# Fitting a nanobody to the strand edge of IlvM

An exposed β-strand poses two chemical problems for a binder. Its backbone needs hydrogen-bond partners to replace water, while the side chains around it need a surface of matching shape and polarity. The site considered here, on IlvM from Gammaproteobacteria, combines strands, a helix and a loop, and mixes nonpolar groups with polar and charged ones. All structures and outcomes below are computed, so however reasonable they look, none is a measurement.

Target sequence: MQTYQFTLDVNQRPETLERILRVIRHRGFYVVAMNMTAQGEQANIDFTVKSDRAFALLTNQLSKVYDVLAIHQVRA

Starting nanobody (VHH): EVQLVESGGGVVQPGGSLRLSCAASGFTFRSFLMSWVRQAPGKGPEWVSRISLVGNFTYYADSVKGRFTISRDNSKNTLYLQMNSLRPEDTALYYCARWEWGWSHGHSSSQGTLVTVSS

Predicted structure:
């Protein structure tokens, strides 16, 4: 089981965080830490997740989410 | 460092077409929303078009909708703008912009490419 760290820049709508968390769960990743900083209409979300699955499975799906504006990968 | 280099501008008659390219380097291109912005002489910047990370969502200003098409090739780190049915009002310096925290397109690393539409 490996740990991955990444940051999302997103459009902040009421459903945005729930949608992202649903993608993470659906792809078999577990959130172990999360920090969100909101600024106006946008937010910056730091994630630490764990999984036995390839990280690209998650980032490929997150890249398709309407409200995701950028993905920043940080090595664990 | 982030670098964006535009090309494909030129002089064209009304009704003509041009295809602009933006070559990106210094960042993970596929991880960012990208935009085209233009600035006509004596005017402020005007947003033209925006494309999502994988290209599954595209957006256009009303003034160009139906005439311009944004696309990207993430394998070549290149953003495109196909401009058809060009009008004198489309005359401007065109530049591409990477999504930046804080919403400003004030990223100044590029010179842009000049499009002149005149008879």
């Amino acid at each position: 089981m490996q740990t991955y760290q990444f940051t999302l820049d997103v459009n902040q709508r009421p459903e945005t965080l729930e949608r992202i968390l649903r993608v993470i769960r659906h792809r078999g990743f577990y959130v172990v830490a999360m920090n969100m900083t909101a600024q106006g209409e946008q937010a910056n979300i730091d994630f630490t997740v764990k999984s036995d699955r390839a990280f690209a499975l998650l980032t490929n799906q997150l890249s398709k989410v309407y409200d995701v504006l950028a993905i920043h990968q940080v090595r664990a | 460092e982030v670098q964006l280099v535009e090309s494909g501008g030129g002089v064209v008659q009304p009704g003509g077409s041009l295809r602009l390219s933006c070559a990106a380097s210094g960042f993970t291109f596929r991880s960012f929303l990208m935009s085209w912005v233009r600035q006509a002489p004596g005017k402020g910047p005007e947003w033209v078009s925006r494309i999502s990370l994988v290209g599954n969502f595209t957006y256009y200003a009303d003034s160009v909708k139906g005439r311009f098409t944004i696309s990207r090739d993430n394998s070549k780190n290149t953003l495109y703008l196909q401009m058809n049915s060009l009008r004198p009002e489309d005359t401007a310096l065109y530049y591409c912009a990477r999504w930046e925290w804080g919403w400003s397109h004030g990223h100044s690393s590029s010179q842009g490419t000049l499009v002149t539409v005149s008879s």

Numbering runs sequentially along each chain, without an antibody scheme. In the starting model, binder Ser31 and Leu33 form backbone hydrogen bonds with target Ile71 and Leu69, respectively. Each design is made from the template, meaning the best sequence so far, and compared with it. The starting nanobody is the first template.

## Design 1: p.Phe32Tyr, p.Leu53Ile, p.Gly102Arg

Each of the binder's recognition loops, CDR1 to CDR3, receives a substitution. Phe32 lies against target Ala70 and His72, Leu53 sits among target Ser63, Val68, Leu69 and Ile71, and Gly102 has no lasting contact.

The design scores far below the template and cannot be placed reliably on the target. The added hydroxyl, the shifted branch or the new charge could each be responsible.

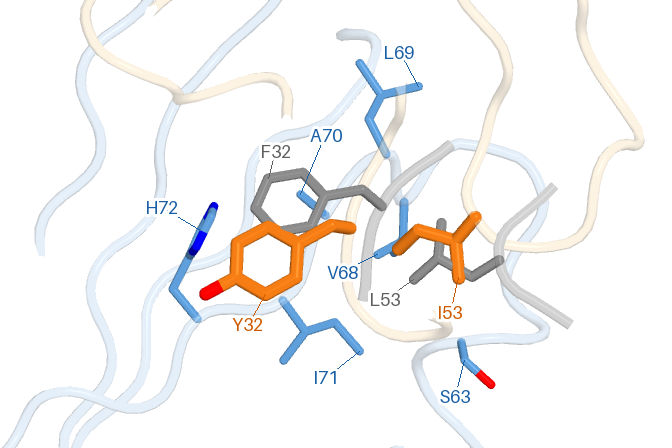
The p.Leu53Ile and p.Phe32Tyr sites near target Val68, Ile71 and His72, with old side chains gray, new ones orange and target residues blue. These views use one predicted model apiece and draw its polar contacts as dashes; the description keeps to bonds found in a majority of the models.

## Design 2: p.Leu53Phe, p.Val54Ala, p.Tyr59Gly

Binder Leu53, between the target's helix and strand, becomes aromatic. Binder Val54, touching target Ser63 and Lys64, shrinks, and binder Tyr59 loses the ring that meets target Tyr66.

A large predicted loss follows, with no dependable binding geometry. Crowding at position 53 or lost aromatic packing may contribute.

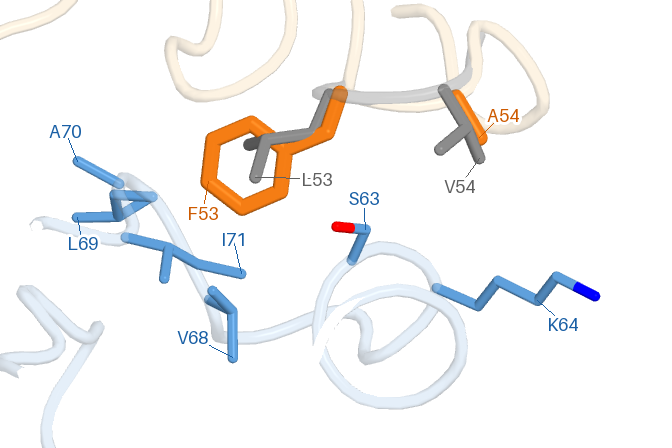
The p.Leu53Phe and p.Val54Ala substitutions on the template's pose, beside target Ser63, Lys64 and Val68.

## Design 3: p.Ser31Leu, p.Tyr59Ser, p.Trp99Ala

Binder Ser31 rests on target Ile71, and binder Tyr59 on target Tyr66. In CDR3, Trp99 hydrogen-bonds to target Asp9 and also contacts Gln42, Leu69 and Ala70.

Predicted binding is greatly reduced, and the new contacts are uncertain. Removing two aromatic side chains plausibly costs buried surface, although no substitution is isolated.

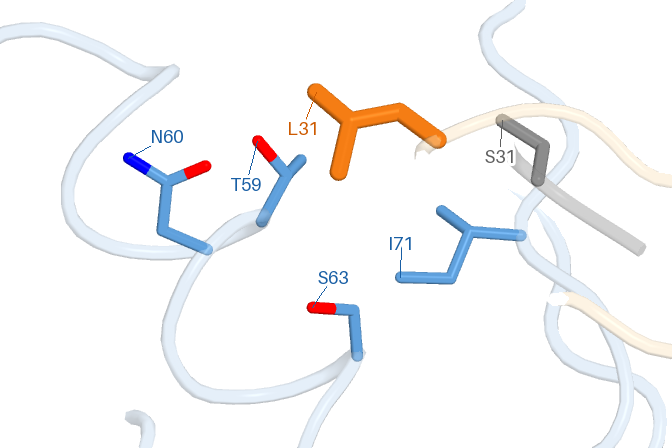
The p.Ser31Leu site with target Thr59, Asn60, Ser63 and Ile71.

## Design 4: p.Trp101Arg

Binder Trp101, in CDR3, hydrogen-bonds to target Gln39 and lies across Gln42, Ala43 and Asn44. Arginine replaces its rigid ring system with a flexible cation.

This design is expected to be a much weaker binder, and no trustworthy complex emerges. In this template, the indole's broad contact may help hold the loop in place.

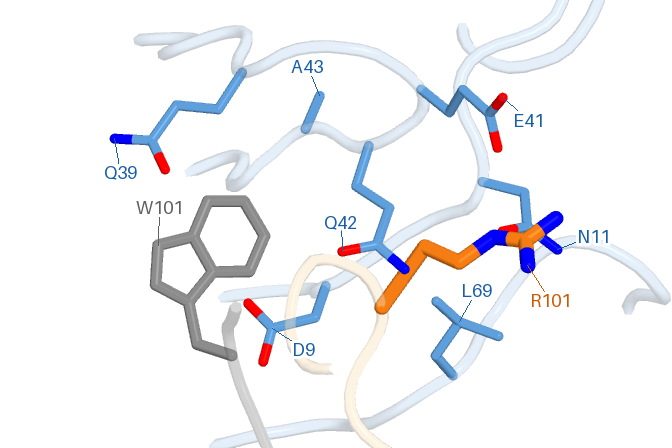
The p.Trp101Arg substitution on the template's pose, near target Asp9, Gln39 and Gln42.

## Design 5: p.Leu53Thr

Threonine, shorter and partly polar, replaces the CDR2 leucine that reaches target Val68, Leu69 and Ile71.

The nanobody is predicted to bind far more weakly, with no settled orientation. Threonine probably underfills this nonpolar patch and brings a hydroxyl that is costly to bury.

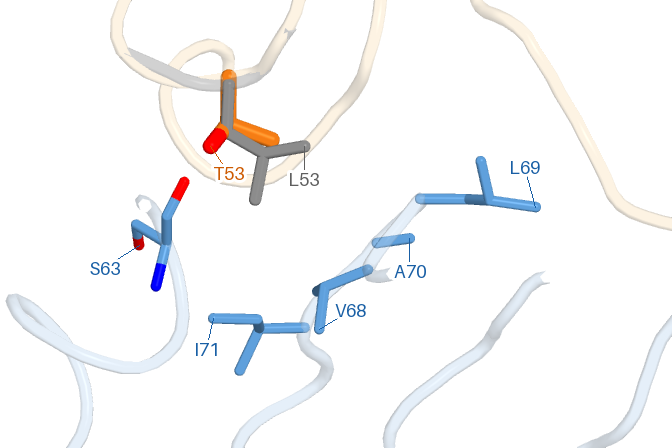
The p.Leu53Thr substitution on the template's pose, facing target Val68, Leu69 and Ile71.

## Design 6: p.Ser31Val, p.Phe57Tyr, p.Trp101His

Binder Ser31, beside target Ile71, becomes branched, and binder Phe57, against target Tyr66, gains a hydroxyl. Binder Trp101, over target Gln39, takes a smaller ring.

The result scores far below the template. Without a reliable model of the complex, contacts cannot explain which change matters.

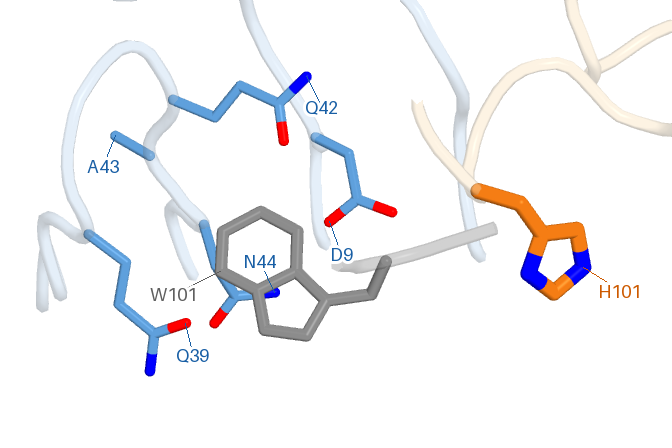
The p.Trp101His substitution on the template's pose, with target Gln39, Gln42 and Asn44.

## Design 7: p.Phe57Leu, p.Trp101Gln, p.Trp103His

Three binder aromatics become smaller. Phe57 touches target Tyr66, Trp101 covers target Gln39 and its neighbors, and Trp103 has no consistent partner on IlvM.

The predicted loss is large, and the interface is unresolved. Reduced packing is one possible cause, and a change in CDR3 shape is another.

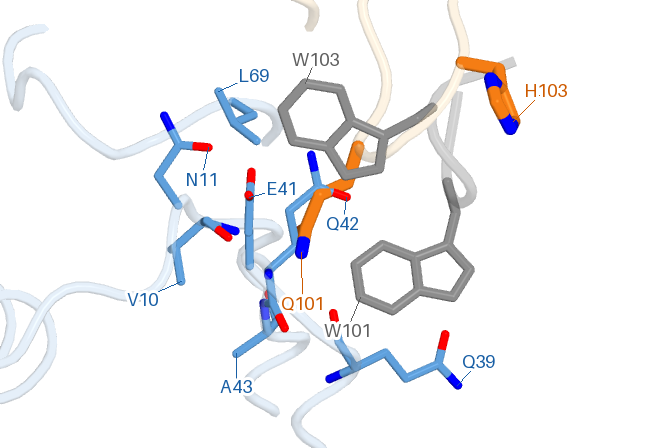
The p.Trp101Gln and p.Trp103His substitutions on the template's pose, near target Asn11, Gln39 and Gln42.

## Design 8: p.Leu53Lys

Lysine puts a long, positively charged side chain where binder Leu53 meets target Ser63, Val68, Leu69 and Ile71.

Predicted binding is sharply reduced, and no placement is convincing. These target side chains offer no countercharge, so stripping water from the amino group is probably unfavorable.

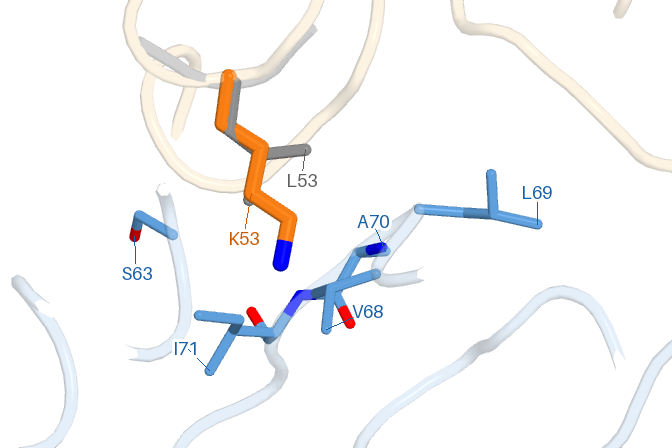
The p.Leu53Lys substitution on the template's pose, among target Ser63, Val68 and Ile71.

## Design 9: p.Asn56Gln

Binder Asn56, in CDR2, hydrogen-bonds to the backbone of target Lys64. Glutamine keeps the amide and adds a methylene.

The design scores below the template, a plain loss though smaller than the preceding ones. Its contacts are uncertain, but the longer chain may carry the amide past its partner, since hydrogen bonds depend on distance and angle.

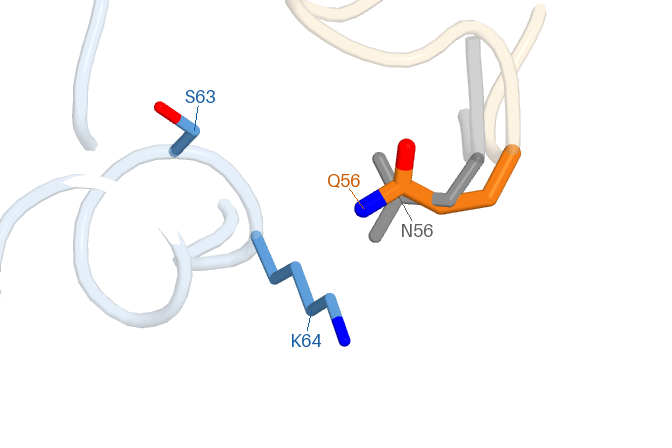
The p.Asn56Gln substitution on the template's pose, beside target Ser63 and Lys64.

## Design 10: p.Leu53Phe, p.Asn56Phe, p.Phe57Pro

All three substitutions fall in the binder's CDR2. Leu53 contacts the patch around target Val68, Asn56 bonds to the backbone of target Lys64, and Phe57 leans on target Tyr66.

A much weaker binder is expected, with no clear docking arrangement. Extra bulk, loss of the amide and proline's backbone restriction could all disturb the loop.

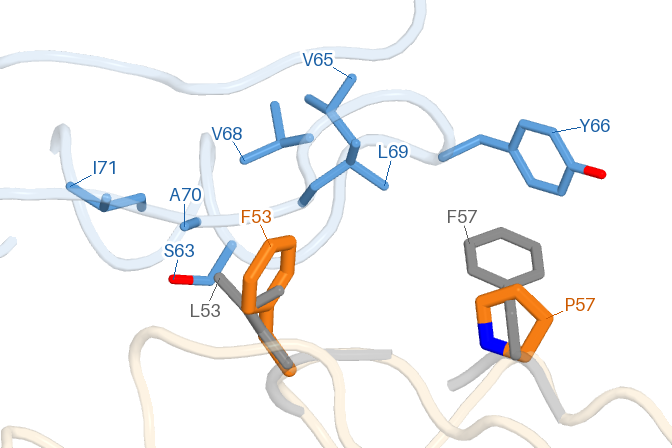
The p.Leu53Phe and p.Phe57Pro substitutions on the template's pose, near target Tyr66, Val68 and Ile71.

## Design 11: p.Ser31Asp

In CDR1, binder Ser31 touches target Ile71 and pairs with its backbone. Aspartate introduces a negative charge here.

This brings a large predicted loss and leaves the complex undefined. A carboxylate beside isoleucine would likely lose hydration without compensation, which could also unsettle the backbone pairing.

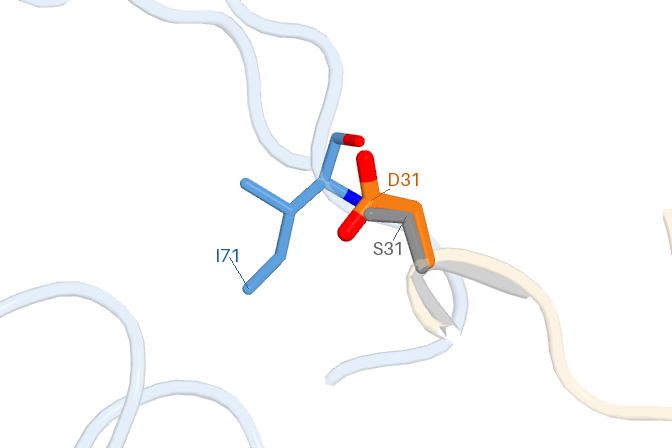
The p.Ser31Asp substitution on the template's pose, next to target Ile71.

## Design 12: p.Phe57Leu

Binder Phe57 lies against Tyr66 in the target's loop. Leucine remains hydrophobic but has no ring.

The design is predicted to bind much more weakly, and its position on IlvM is uncertain. Hydrophobicity alone seems insufficient, perhaps because the tyrosine needs a partner with phenylalanine's reach and flat face.

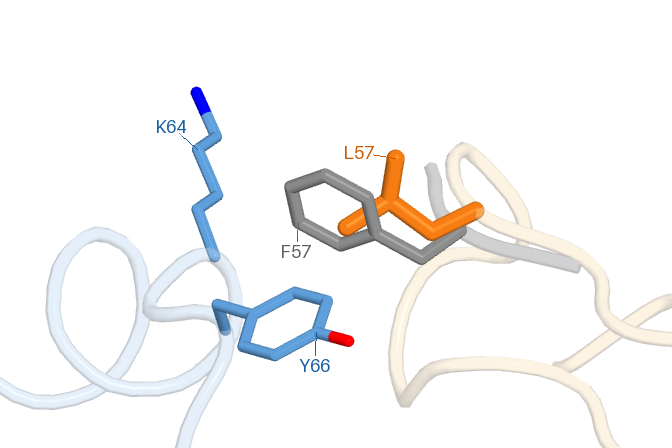
The p.Phe57Leu substitution on the template's pose, with target Lys64 and Tyr66.

## Design 13: p.Arg30Ser, p.Val54Ala, p.Trp101Arg

Binder Arg30, in CDR1, makes no persistent target contact. Binder Val54 touches target Ser63 and Lys64, and binder Trp101 bonds to target Gln39 while covering Gln42, Ala43 and Asn44.

The combination scores far above the template and replaces it, so all three substitutions carry forward. Binder Ser30 still has no steady partner, and Ala54 keeps the helix contacts. Binder Arg101 forms a salt bridge with target Asp9 and rests against Gln39.

The salt bridge is a tempting explanation, but p.Trp101Arg alone gives a large predicted loss in design 4. The gain therefore depends on at least one companion change. Removing the charge at position 30 or trimming position 54 may let the binder settle in a way that suits arginine, though the contacts do not establish this.

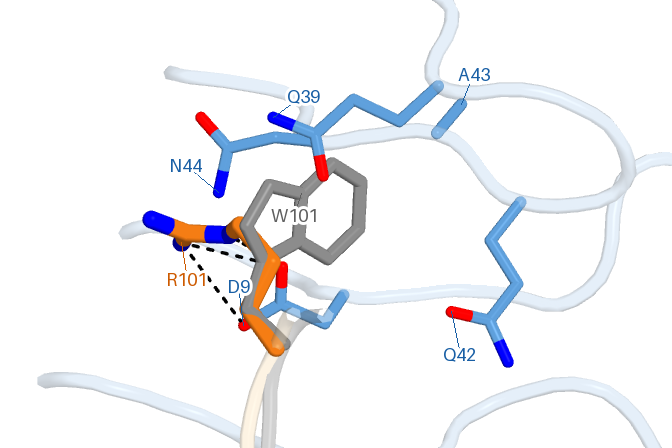
The p.Trp101Arg site with target Asp9, Gln39, Gln42 and Asn44.

## Design 14: p.Leu53Ser

In the new template, small, polar serine replaces binder Leu53 at the patch formed by target Val68, Leu69 and Ile71.

Predicted binding is greatly reduced, and no reliable interface remains. As with threonine and lysine, the likely cost is the loss of well-fitted nonpolar packing.

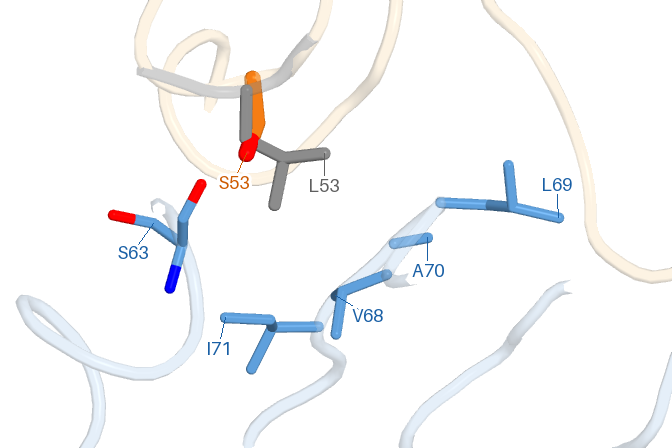
The p.Leu53Ser substitution on the template's pose, facing target Val68, Leu69 and Ile71.

## Design 15: p.Ser31Ile, p.Leu53Phe, p.Phe57Tyr

Three binder side chains grow. Ser31 and Leu53 both contact target Ile71, while Phe57 meets target Tyr66.

The design scores far below the template, and its modelled placement is doubtful. Every design with phenylalanine at position 53 fares poorly, which suggests limited room, but that substitution never appears alone.

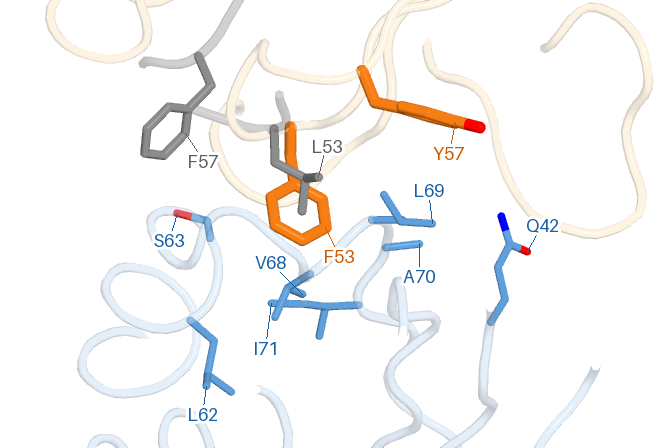
The p.Leu53Phe and p.Phe57Tyr sites with target Gln42, Leu62, Val68 and Ile71.

## Design 16: p.Asn56Tyr

A bulky phenol replaces the amide through which binder Asn56 bonds to the backbone of target Lys64.

The predicted loss is large, and new contacts cannot be assigned. Together with the glutamine result, this suggests that the site suits a short, precisely placed hydrogen-bonding group.

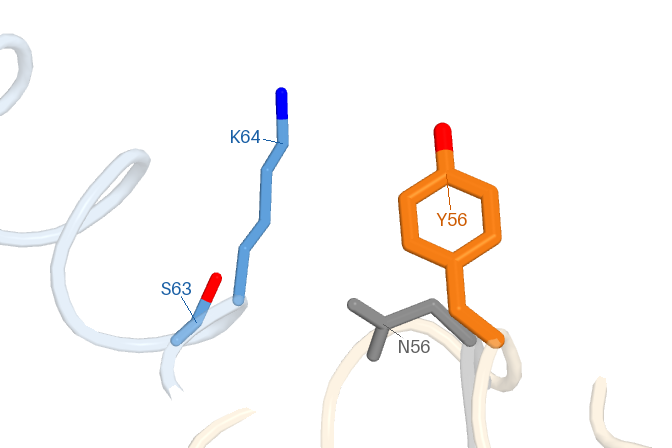
The p.Asn56Tyr substitution on the template's pose, beside target Ser63 and Lys64.

## Design 17: p.Phe32Asn, p.Leu53Thr, p.Arg101His

Binder Phe32 covers target Ala70 and His72, and binder Leu53 occupies the adjacent nonpolar patch. Binder Arg101 pairs with target Asp9 and touches Gln39.

This variant is expected to be a far weaker binder, with no well-defined complex. The threonine, unfavorable alone in design 5, may be sufficient, although losing the phenyl ring and arginine's charge could add to the cost.

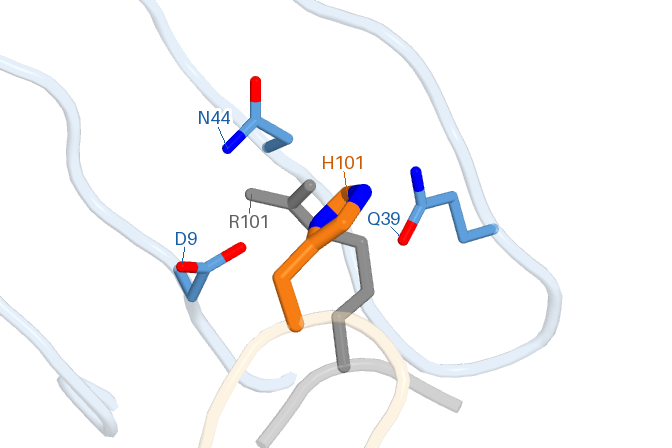
The p.Arg101His substitution on the template's pose, near target Asp9, Gln39 and Asn44.

## Design 18: p.Ser31Phe

A large aromatic side chain replaces binder Ser31, which contacts target Ile71 and hydrogen-bonds to it backbone to backbone.

Predicted binding is improved, and the substitution is kept. Binder Phe31 preserves the backbone bond and the packing against target Ile71, and also reaches Thr59 in the target's helix. The ring probably buries more surface without disturbing the strand pairing.

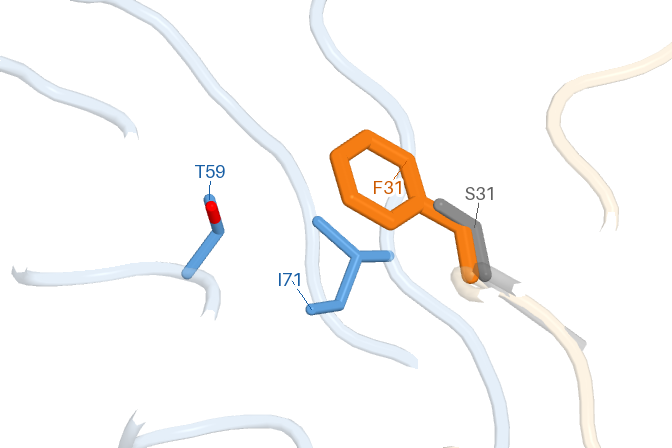
The p.Ser31Phe site with target Thr59 and Ile71.

## What IlvM asks of a binder

Design 18 is the best of the series and scores far above the start. It carries p.Arg30Ser, p.Ser31Phe, p.Val54Ala and p.Trp101Arg, and its interface is predicted with confidence.

Final sequence: EVQLVESGGGVVQPGGSLRLSCAASGFTFSFFLMSWVRQAPGKGPEWVSRISLAGNFTYYADSVKGRFTISRDNSKNTLYLQMNSLRPEDTALYYCARWERGWSHGHSSSQGTLVTVSS

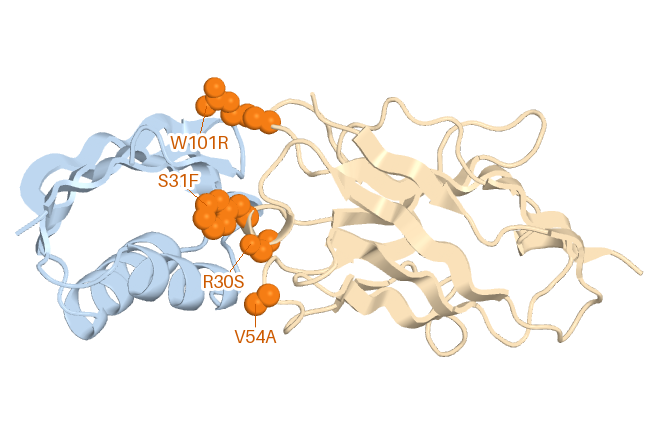
The whole final complex, with the target pale blue, the binder pale orange and side chains that differ from the start as orange spheres.

The predictions favor backbone pairing surrounded by nonpolar packing. Binder Phe31 and Leu33 bond to the target strand at Ile71 and Leu69, while binder Phe32 covers target Ala70 and His72. Leucine suits binder position 53, between that strand and the helix. The rings of binder Phe57 and Tyr59 meet target Tyr66, with direct evidence for the ring only at position 57.

Along the target helix, the favored side chains are compact. In the final model, binder Ala54 makes a backbone hydrogen bond with target Ser63, and binder Asn56 bonds to the backbone of target Lys64.

In CDR3, binder Trp99 lies against target Asp9, Leu69 and Ala70. Binder Arg101 touches target Gln39, but its salt bridge is absent from the final model, and arginine is favored here only in the company of binder Ser30 and Ala54.

On the binder, the predictions argue against a negative charge at position 31, polar or charged groups at 53, longer or bulkier side chains at 56, and removal of the ring at 57.